Mutating a minibinder against a Brettanomyces CoA-binding domain-containing protein

The target was a CoA-binding domain-containing protein from Brettanomyces.

Target sequence: MSAIKQFFSDKTHYFVVGASTQPEKYGNKVLKWYIDHELPVTPVNPNAETKIYGLPVLESLAEALKRHFDKDHPKISVSFVTPPKVSLREIQMVADISALTEIQSLWFQPGSCDDDVINFCECFGFSKEKGNLIDGECILVEGEEGLMK

Starting binder sequence: MEYREEMKRFLRERNIGRYGIEDDDFVEAALEVMRFLKELKESGEISEEEQQRLAQDFFEAYREVAAER

Structure prediction before any mutation:
């Protein structure tokens, strides 16, 4: 099974880290893509407005994960549309609350990770080889493949 | 827990724990530890499961040192 298809498994909730109110930015386009495909998604941005497309914006991925995880919950897949250092900081905050095991898959939009981010994720069991880490692919181009049965 | 005490010593020597998880010195220390764990795993000295446990233990060590500040 391809990494893209694994990212979109059944009963998954999605997060867009780096979501934006500005339509010309990829953080907006990626969030809209999830909405247009009727996928359950939550925007994350420490510096954004309180809502984007009517969706409440959370300040961090770690804060988002804290709010809902004391029992049975959906699988979690995360899109990153952030500079590599911001991506790393968000992931480190999730590691700090011991919640990286709650994440099924990480998708880094082009420019959203570097070797440091990838090496960090690999220490926690995320890799391209395992199919739970995606980089170098754009969801706006490749995401439809993951939704096909 | 021998590795956890070594990790705490490492963090104390670098005066890490004063400025929170987002501190650049902590970010760099975490990257150093993760690279070291990757080398141990690639050499066969630790398993992948142990690598993941030790990576998480580093964050436990950080919380303990930060609480001392």
């Amino acid at each position: 099974m391809s990494a893209i298809k694994q990212f979109f498994s059944d009963k998954t909730h999605y997060f867009v880290v780096g979501a934006s109110t500005q339509p010309e930015k990829y953080g907006n386009k990626v969030l809209k893509w999830y909405i247009d495909h009727e996928l359950p998604v939550t925007p994350v941005n420490p510096n954004a407005e309180t809502k984007i497309y009517g969706l409440p914006v959370l300040e961090s991925l770690a804060e988002a994960l804290k709010r809902h995880f004391d029992k049975d919950h959906p699988k979690i897949s995360v899109s990153f549309v952030t500079p590599p250092k911001v991506s790393l900081r968000e992931i480190q905050m999730v590691a700090d609350i011991s919640a990286l095991t709650e994440i099924q898959s990480l998708w880094f939009q082009p420019g959203s990770c570097d070797d440091d981010v990838i090496n960090f994720c690999e220490c926690f069991g995320f890799s391209k080889e395992k199919g739970n880490l995606i980089d170098g692919e754009c969801i706006l181009v490749e995401g439809e493949e993951g939704l096909m049965k | 827990m021998e590795y956890r005490e070594e990790m705490k010593r490492f963090l104390r020597e670098r005066n890490i724990g004063r400025y929170g998880i987002e501190d650049d010195d902590f970010v760099e220390a975490a990257l150093e530890v993760m690279r070291f764990l990757k080398e141990l795993k690639e050499s066969g000295e630790i398993s992948e499961e142990e690598q993941q446990r030790l990576a998480q233990d580093f964050f436990e060590a950080y919380r303990e040192v930060a609480a001392e500040r």

Nothing was measured in a laboratory, and every structure and outcome described here was computed.

If the binder took on phenylalanine in place of Met34 and lysine in place of Gln52, its engagement with the target was predicted to be severely impaired. Met34, in the binder's second helix, had lain against the target's Phe120, Cys123 and Phe124, while Gln52, in the third helix, met the target's Phe124 and Gly125. The mutant could not be placed reliably. A rigid ring may have fitted this nonpolar patch less well than flexible methionine, though the new charge could also have mattered.

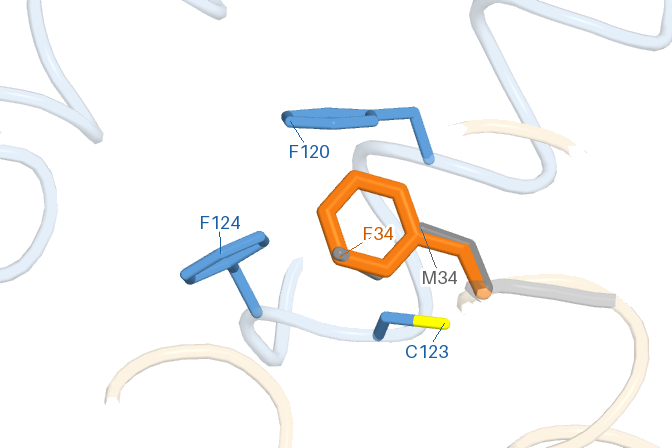
Phenylalanine in place of Met34, overlaid on the earlier pose, with the old side chain gray, the new one orange and the target's Phe120, Cys123 and Phe124 blue. Dashes in these pictures mark polar contacts in a single prediction; the text goes by what most predictions agree on, which may be fewer bonds.

Predicted binding after putting glutamine in place of Asp24 and tryptophan in place of Gln51 deteriorated sharply. The binder's Asp24 had only grazed the target's Arg89, and its Gln51 had rested on the target's Cys123. No dependable pose emerged, so crowding by tryptophan and the loss of a negative charge near arginine both remained possible causes.

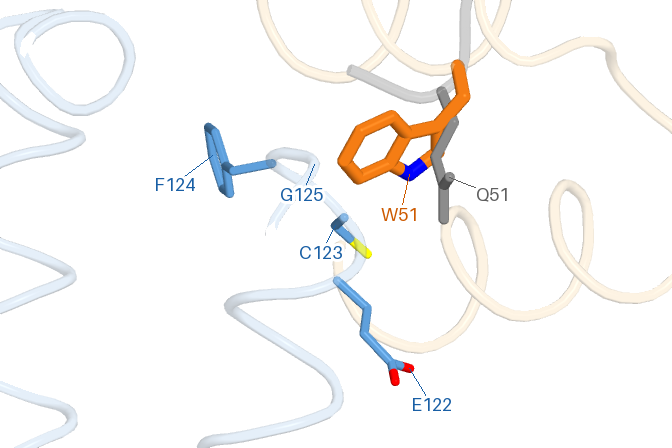
Tryptophan in place of Gln51, overlaid on the earlier pose, with target residues Glu122 to Gly125.

As far as modelled binding went, histidine in place of Arg35 with phenylalanine in place of Glu48 was detrimental. The binder's Arg35 had formed a salt bridge with the target's Asp116, and its Glu48 another with the target's Lys130. The new arrangement was uncertain, but mostly neutral histidine and nonpolar phenylalanine would be poor partners for those charges.

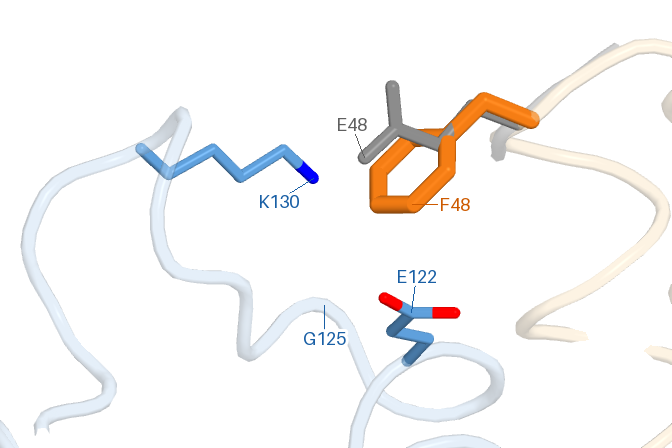
Phenylalanine in place of Glu48, with the target's Glu122, Gly125 and Lys130.

With aspartate in place of Glu22, lysine in place of Ala30 and histidine in place of Phe59, engagement was expected to be greatly impaired. The binder's Glu22 and Ala30 had been marginal contacts, but its Phe59 had spanned the target's Gln92, Ala95, Asp96, Phe120 and Phe124. Without a trustworthy pose, one could only infer that histidine and lysine brought unwelcome polarity near the target's aromatic rings.

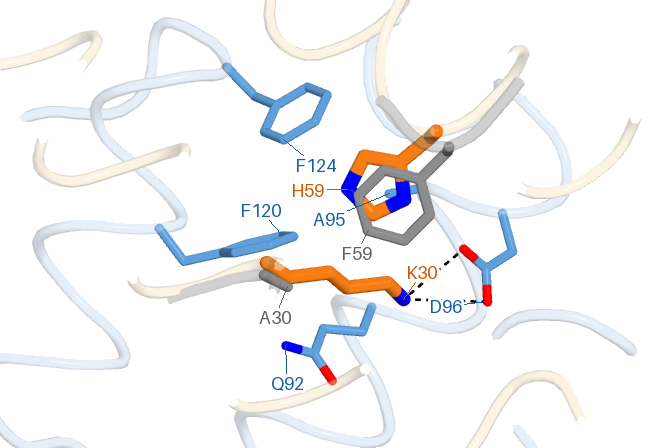
Histidine in place of Phe59 and lysine in place of Ala30, with the target's Gln92, Ala95, Asp96, Phe120 and Phe124.

Computed binding after introducing glutamine in place of Glu6 and methionine in place of Gln51 improved greatly, and this design became the running best. Binder position 6, in the first helix, made no lasting contact either way. Met51 lay on the target's Cys123 as glutamine had, and the binder's Lys38 now reached that cysteine too. A flexible, nonpolar side chain plausibly suited cysteine better than an amide did, although the two mutations were never separated.

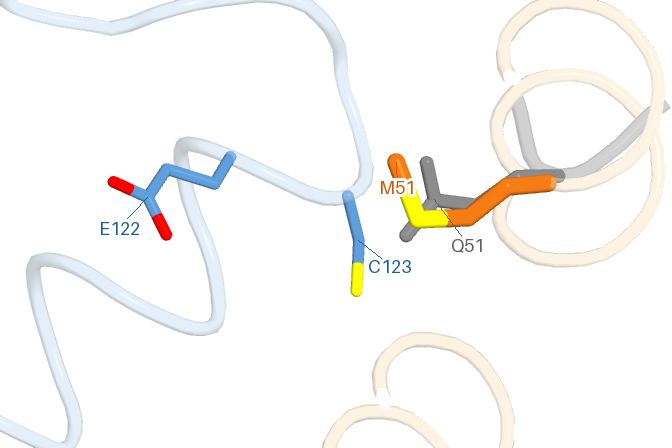
Methionine in place of Gln51, with the target's Glu122 and Cys123.

For predicted binding, alanine in place of Leu37, glutamine in place of Ala55 and leucine in place of Phe59 were together highly detrimental, leaving no credible pose. The binder's Leu37 had just brushed the target's Cys123, whereas its Ala55 had sat against Cys123 and Phe124. Glutamine may have been too large for that spot, and leucine too small to cover the surface under Phe59.

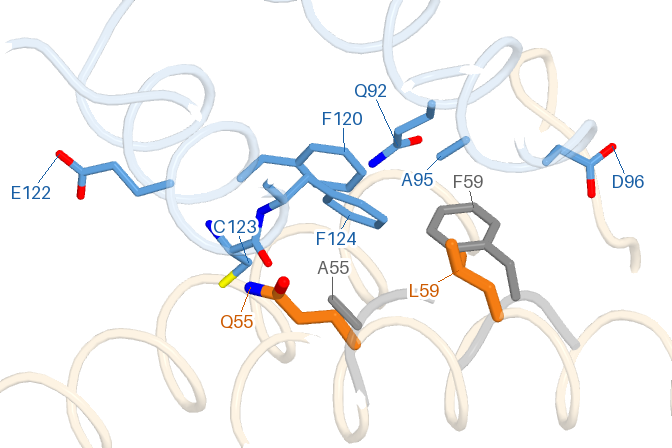
Leucine in place of Phe59 and glutamine in place of Ala55, overlaid on the earlier pose, with target residues including Phe120, Cys123 and Phe124.

If the binder received alanine in place of Ile21, leucine in place of Glu22 and tyrosine in place of Arg63, its predicted engagement fell steeply. In the binder's loop, Ala21 gave up isoleucine's contact with the target's Asp96. Leu22 kept the target's Met93 and added its Gln92 and a backbone hydrogen bond to its Arg89. Tyr63 exchanged a salt bridge with the target's Asp96 for a hydrogen bond. The losses around that aspartate may have outweighed the added contacts.

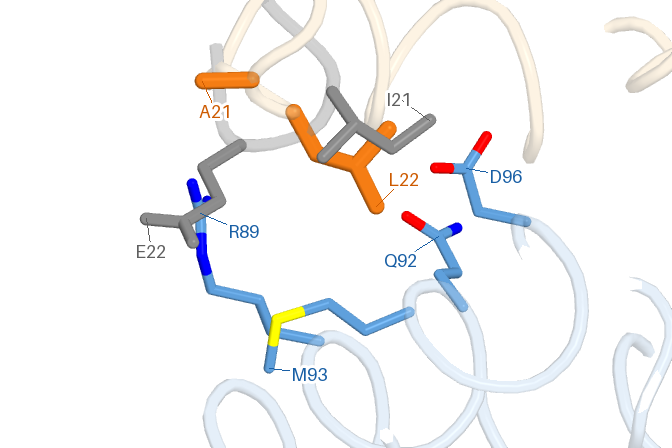
Leucine in place of Glu22 and alanine in place of Ile21, with the target's Arg89, Gln92, Met93 and Asp96.

Modelled binding with proline in place of Asp25 and isoleucine in place of Leu37 improved, and both were carried into the running best. Neither new residue touched the target consistently, and the binder's Lys38 and Phe59 lost contact with the target's Cys123 and Gln92, respectively. The contacts therefore did not explain the gain. Proline often suits the first turn of a helix and may have steadied the binder's second helix.

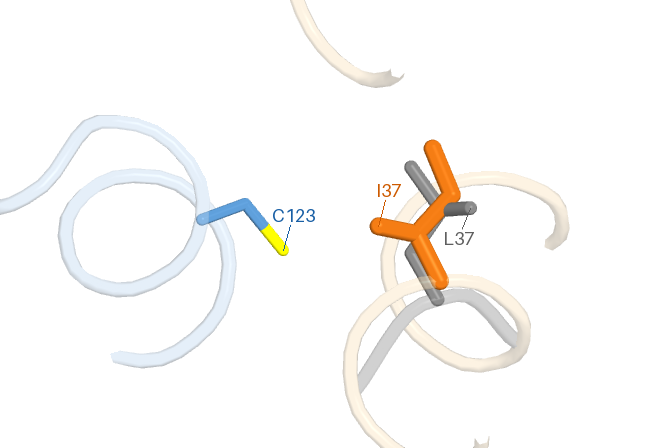
Isoleucine in place of Leu37, with the target's Cys123.

As far as predicted binding went, valine in place of Ile21 with alanine in place of Glu42 was neutral, and neither was kept. The binder's Ile21 had touched the target's Met93 and Asp96; valine retained only Asp96, while the binder's Lys38 regained the target's Cys123. Binder position 42 stayed clear of the interface.

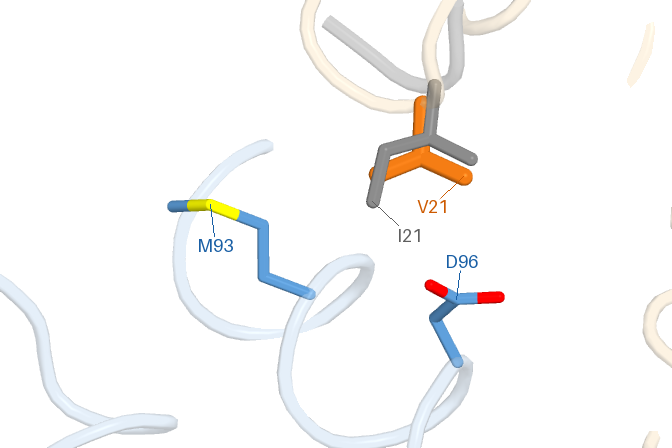
Valine in place of Ile21, with the target's Met93 and Asp96.

Given aspartate in place of Met1 and valine in place of Ile21, the binder's engagement was predicted to be preserved, and the running best stood. Its first residue had no persistent contact before or after. Val21 this time reached the target's Gln92 as well as Met93 and Asp96, suggesting that either branched side chain could serve here.

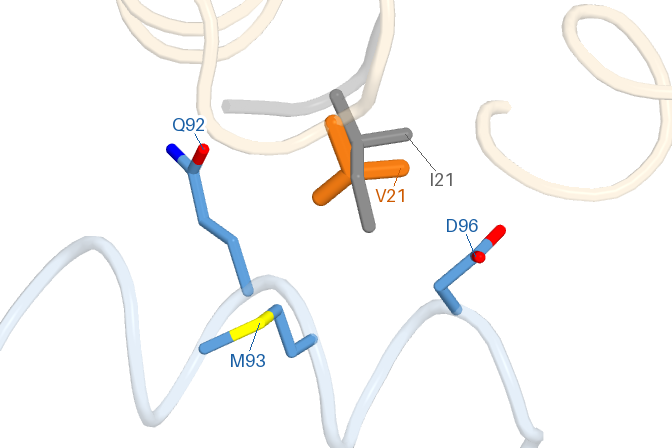
Valine in place of Ile21, with the target's Gln92, Met93 and Asp96.

Computed binding with valine in place of Ile21 and glycine in place of Glu22 deteriorated drastically, and the pose became uncertain. Both original binder residues had leaned on the target's Met93. Since valine had been tolerated twice, glycine was the likely cause, perhaps because it removed a packing side chain and loosened the loop.

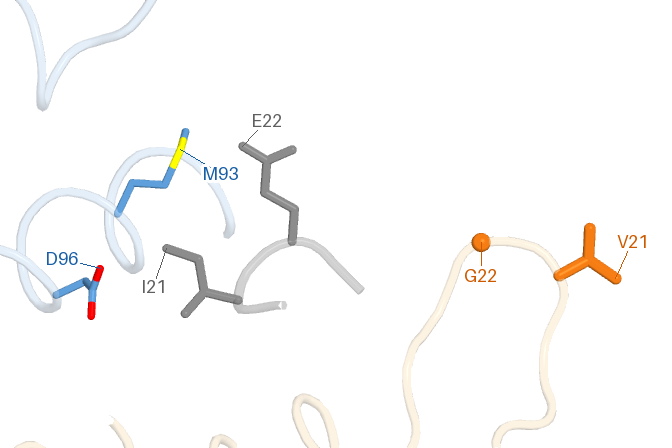
Valine in place of Ile21 and glycine in place of Glu22, overlaid on the earlier pose, with the target's Met93 and Asp96.

In terms of expected binding, serine in place of Met34 with leucine in place of Met51 was very detrimental. Both binder methionines had covered the target's Cys123, and Met34 also its Phe120 and Phe124. No convincing complex was obtained. Short, polar serine probably could not fill that space, and leucine's share of the loss was unknown.

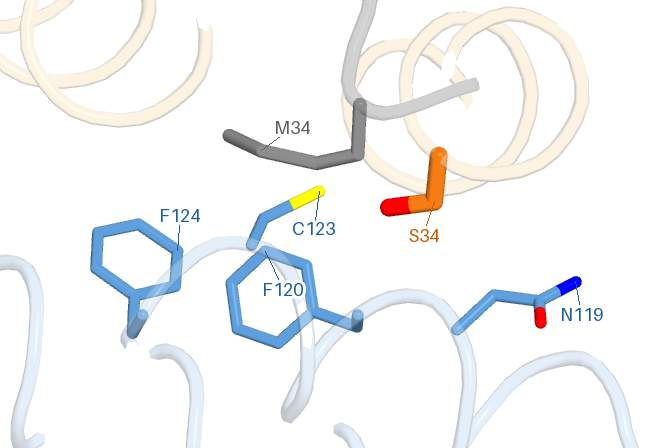
Serine in place of Met34, with the target's Asn119, Phe120, Cys123 and Phe124.

If the binder took on valine in place of Ala30, alanine in place of Leu31 and alanine in place of Gln56, its engagement was predicted to be enhanced. This design became the running best. Val30 reached the target's Phe120, and Ala31 kept the target's Asp116 while leaving its Leu88, which the binder's Val27 picked up. Ala56 surrendered hydrogen bonds to the target's Ala95 backbone and Ser98, and only skimmed its Phe124. The binder's Phe26 and Ile21 backbone gained contact with the target's Gln92, while its Gln52 lost the target's Gly125. Redistributing bulk may have seated the helices better, but no single mutation could be credited.

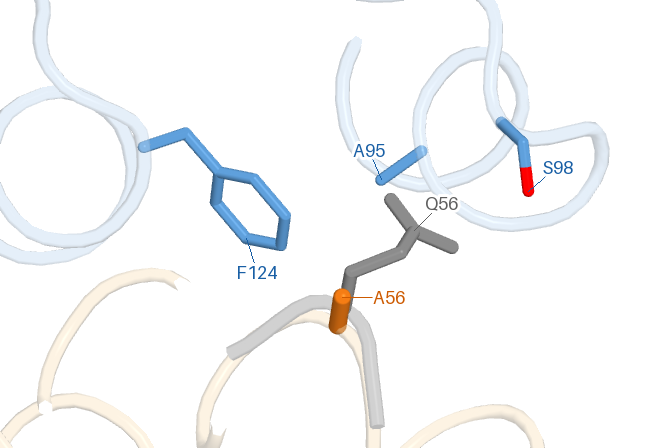
Alanine in place of Gln56, with the target's Ala95, Ser98 and Phe124.

Predicted binding after placing isoleucine in place of Met34 and tyrosine in place of Met51 deteriorated heavily. Ile34 kept the target's Phe120 and Cys123 but traded its Phe124 for Asn119, and Tyr51 came away from Cys123. The binder shifted, gaining some contacts with the target's Gln92 but losing its loop's backbone hydrogen bonds to Gln92 and Arg89. Methionine's unbranched shape seemed to matter at one or both positions.

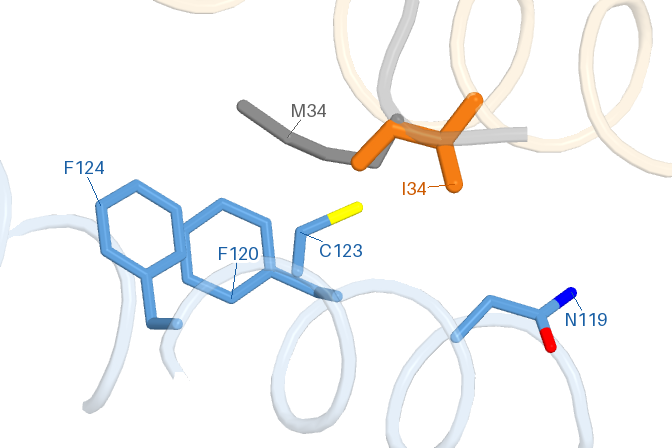
Isoleucine in place of Met34, with the target's Asn119, Phe120, Cys123 and Phe124.

As far as computed binding went, asparagine in place of Asp24 with asparagine in place of Phe59 was strongly detrimental and gave no reliable pose. The binder's Asp24 had by then formed a salt bridge with the target's Arg89, which a neutral amide could not reproduce. At binder position 59, the same small amide was presumably a poor substitute for a broad ring.

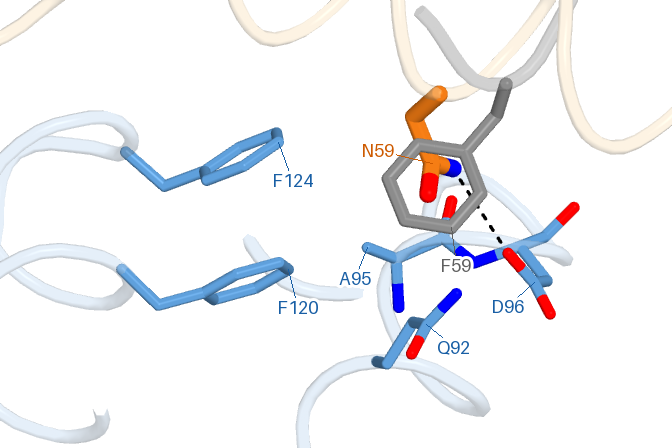
Asparagine in place of Phe59, with the target's Gln92, Ala95, Asp96, Phe120 and Phe124.

With alanine in place of Val27, serine in place of Ala56 and methionine in place of Phe59, engagement was expected to be badly impaired. Ala27 lost the target's Leu88 and Arg89, while Ser56, like alanine, scarcely met the target's Phe124. Met59 kept the target's Ala95 and Asp96 but left its Gln92, Phe120 and Phe124. The salt bridge from the binder's Glu28 to the target's Lys85 also disappeared. Thinner packing from both helices was a plausible explanation.

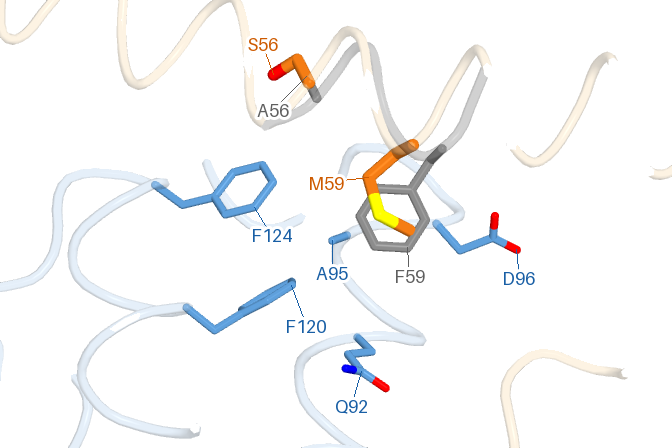
Methionine in place of Phe59 and serine in place of Ala56, with the target's Gln92, Ala95, Asp96, Phe120 and Phe124.

Modelled binding with tyrosine in place of Glu28, lysine in place of Ala55 and lysine in place of Arg63 deteriorated severely, and the binder's placement was unresolved. Its Glu28 had paired with the target's Lys85, and its Arg63 with the target's Asp96. Tyrosine removed the first charge pair, though lysine might have kept the second. Lys55 probably forced bulk and charge against the target's Cys123 and Phe124.

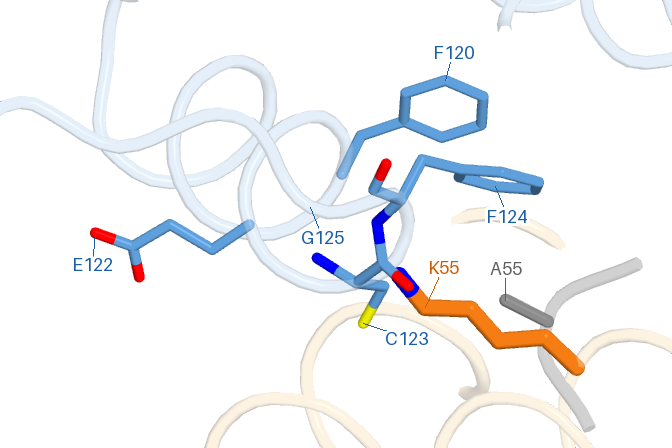
Lysine in place of Ala55, overlaid on the earlier pose, with the target's Phe120 and Glu122 to Gly125.

The best design overall carried Gln6, Pro25, Val30, Ala31, Ile37, Met51 and Ala56. Its interface was modelled with confidence, and its predicted binding was far better than that of the starting binder.

Final binder sequence: MEYREQMKRFLRERNIGRYGIEDDPFVEAVAEVMRFIKELKESGEISEEEMQRLAADFFEAYREVAAER

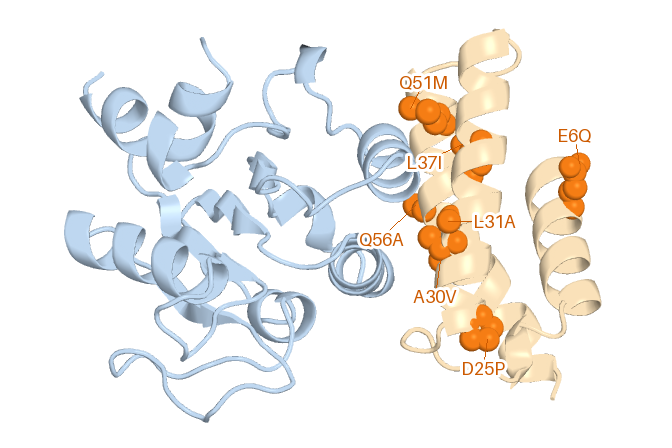
The final complex, with the target pale blue, the binder pale orange and the side chains that differed from the start as orange spheres.

The predictions favored close, nonpolar cover for the target's Phe120, Cys123 and Phe124: methionine at binder positions 34 and 51, phenylalanine at 59, valine at 30 and a small alanine at 55. Beside this patch, they favored the binder's Val27 on the target's Leu88, and a binder loop with isoleucine or valine at 21 and glutamate at 22 near the target's Met93. Around the rim, they favored complementary charges, with the binder's Asp24, Glu28 and Glu48 facing the target's Arg89, Lys85 and Lys130, and the binder's Arg35, Lys38 and Arg63 facing the target's Asp116, Glu122 and Asp96.

Because mutations came in groups, most single-position preferences remained inferences. With that caution, the predictions argued against replacing the binder's Met34 or Phe59, putting an aromatic ring at 51, a long polar side chain at 55 or glycine at 22, and removing the charges that formed salt bridges.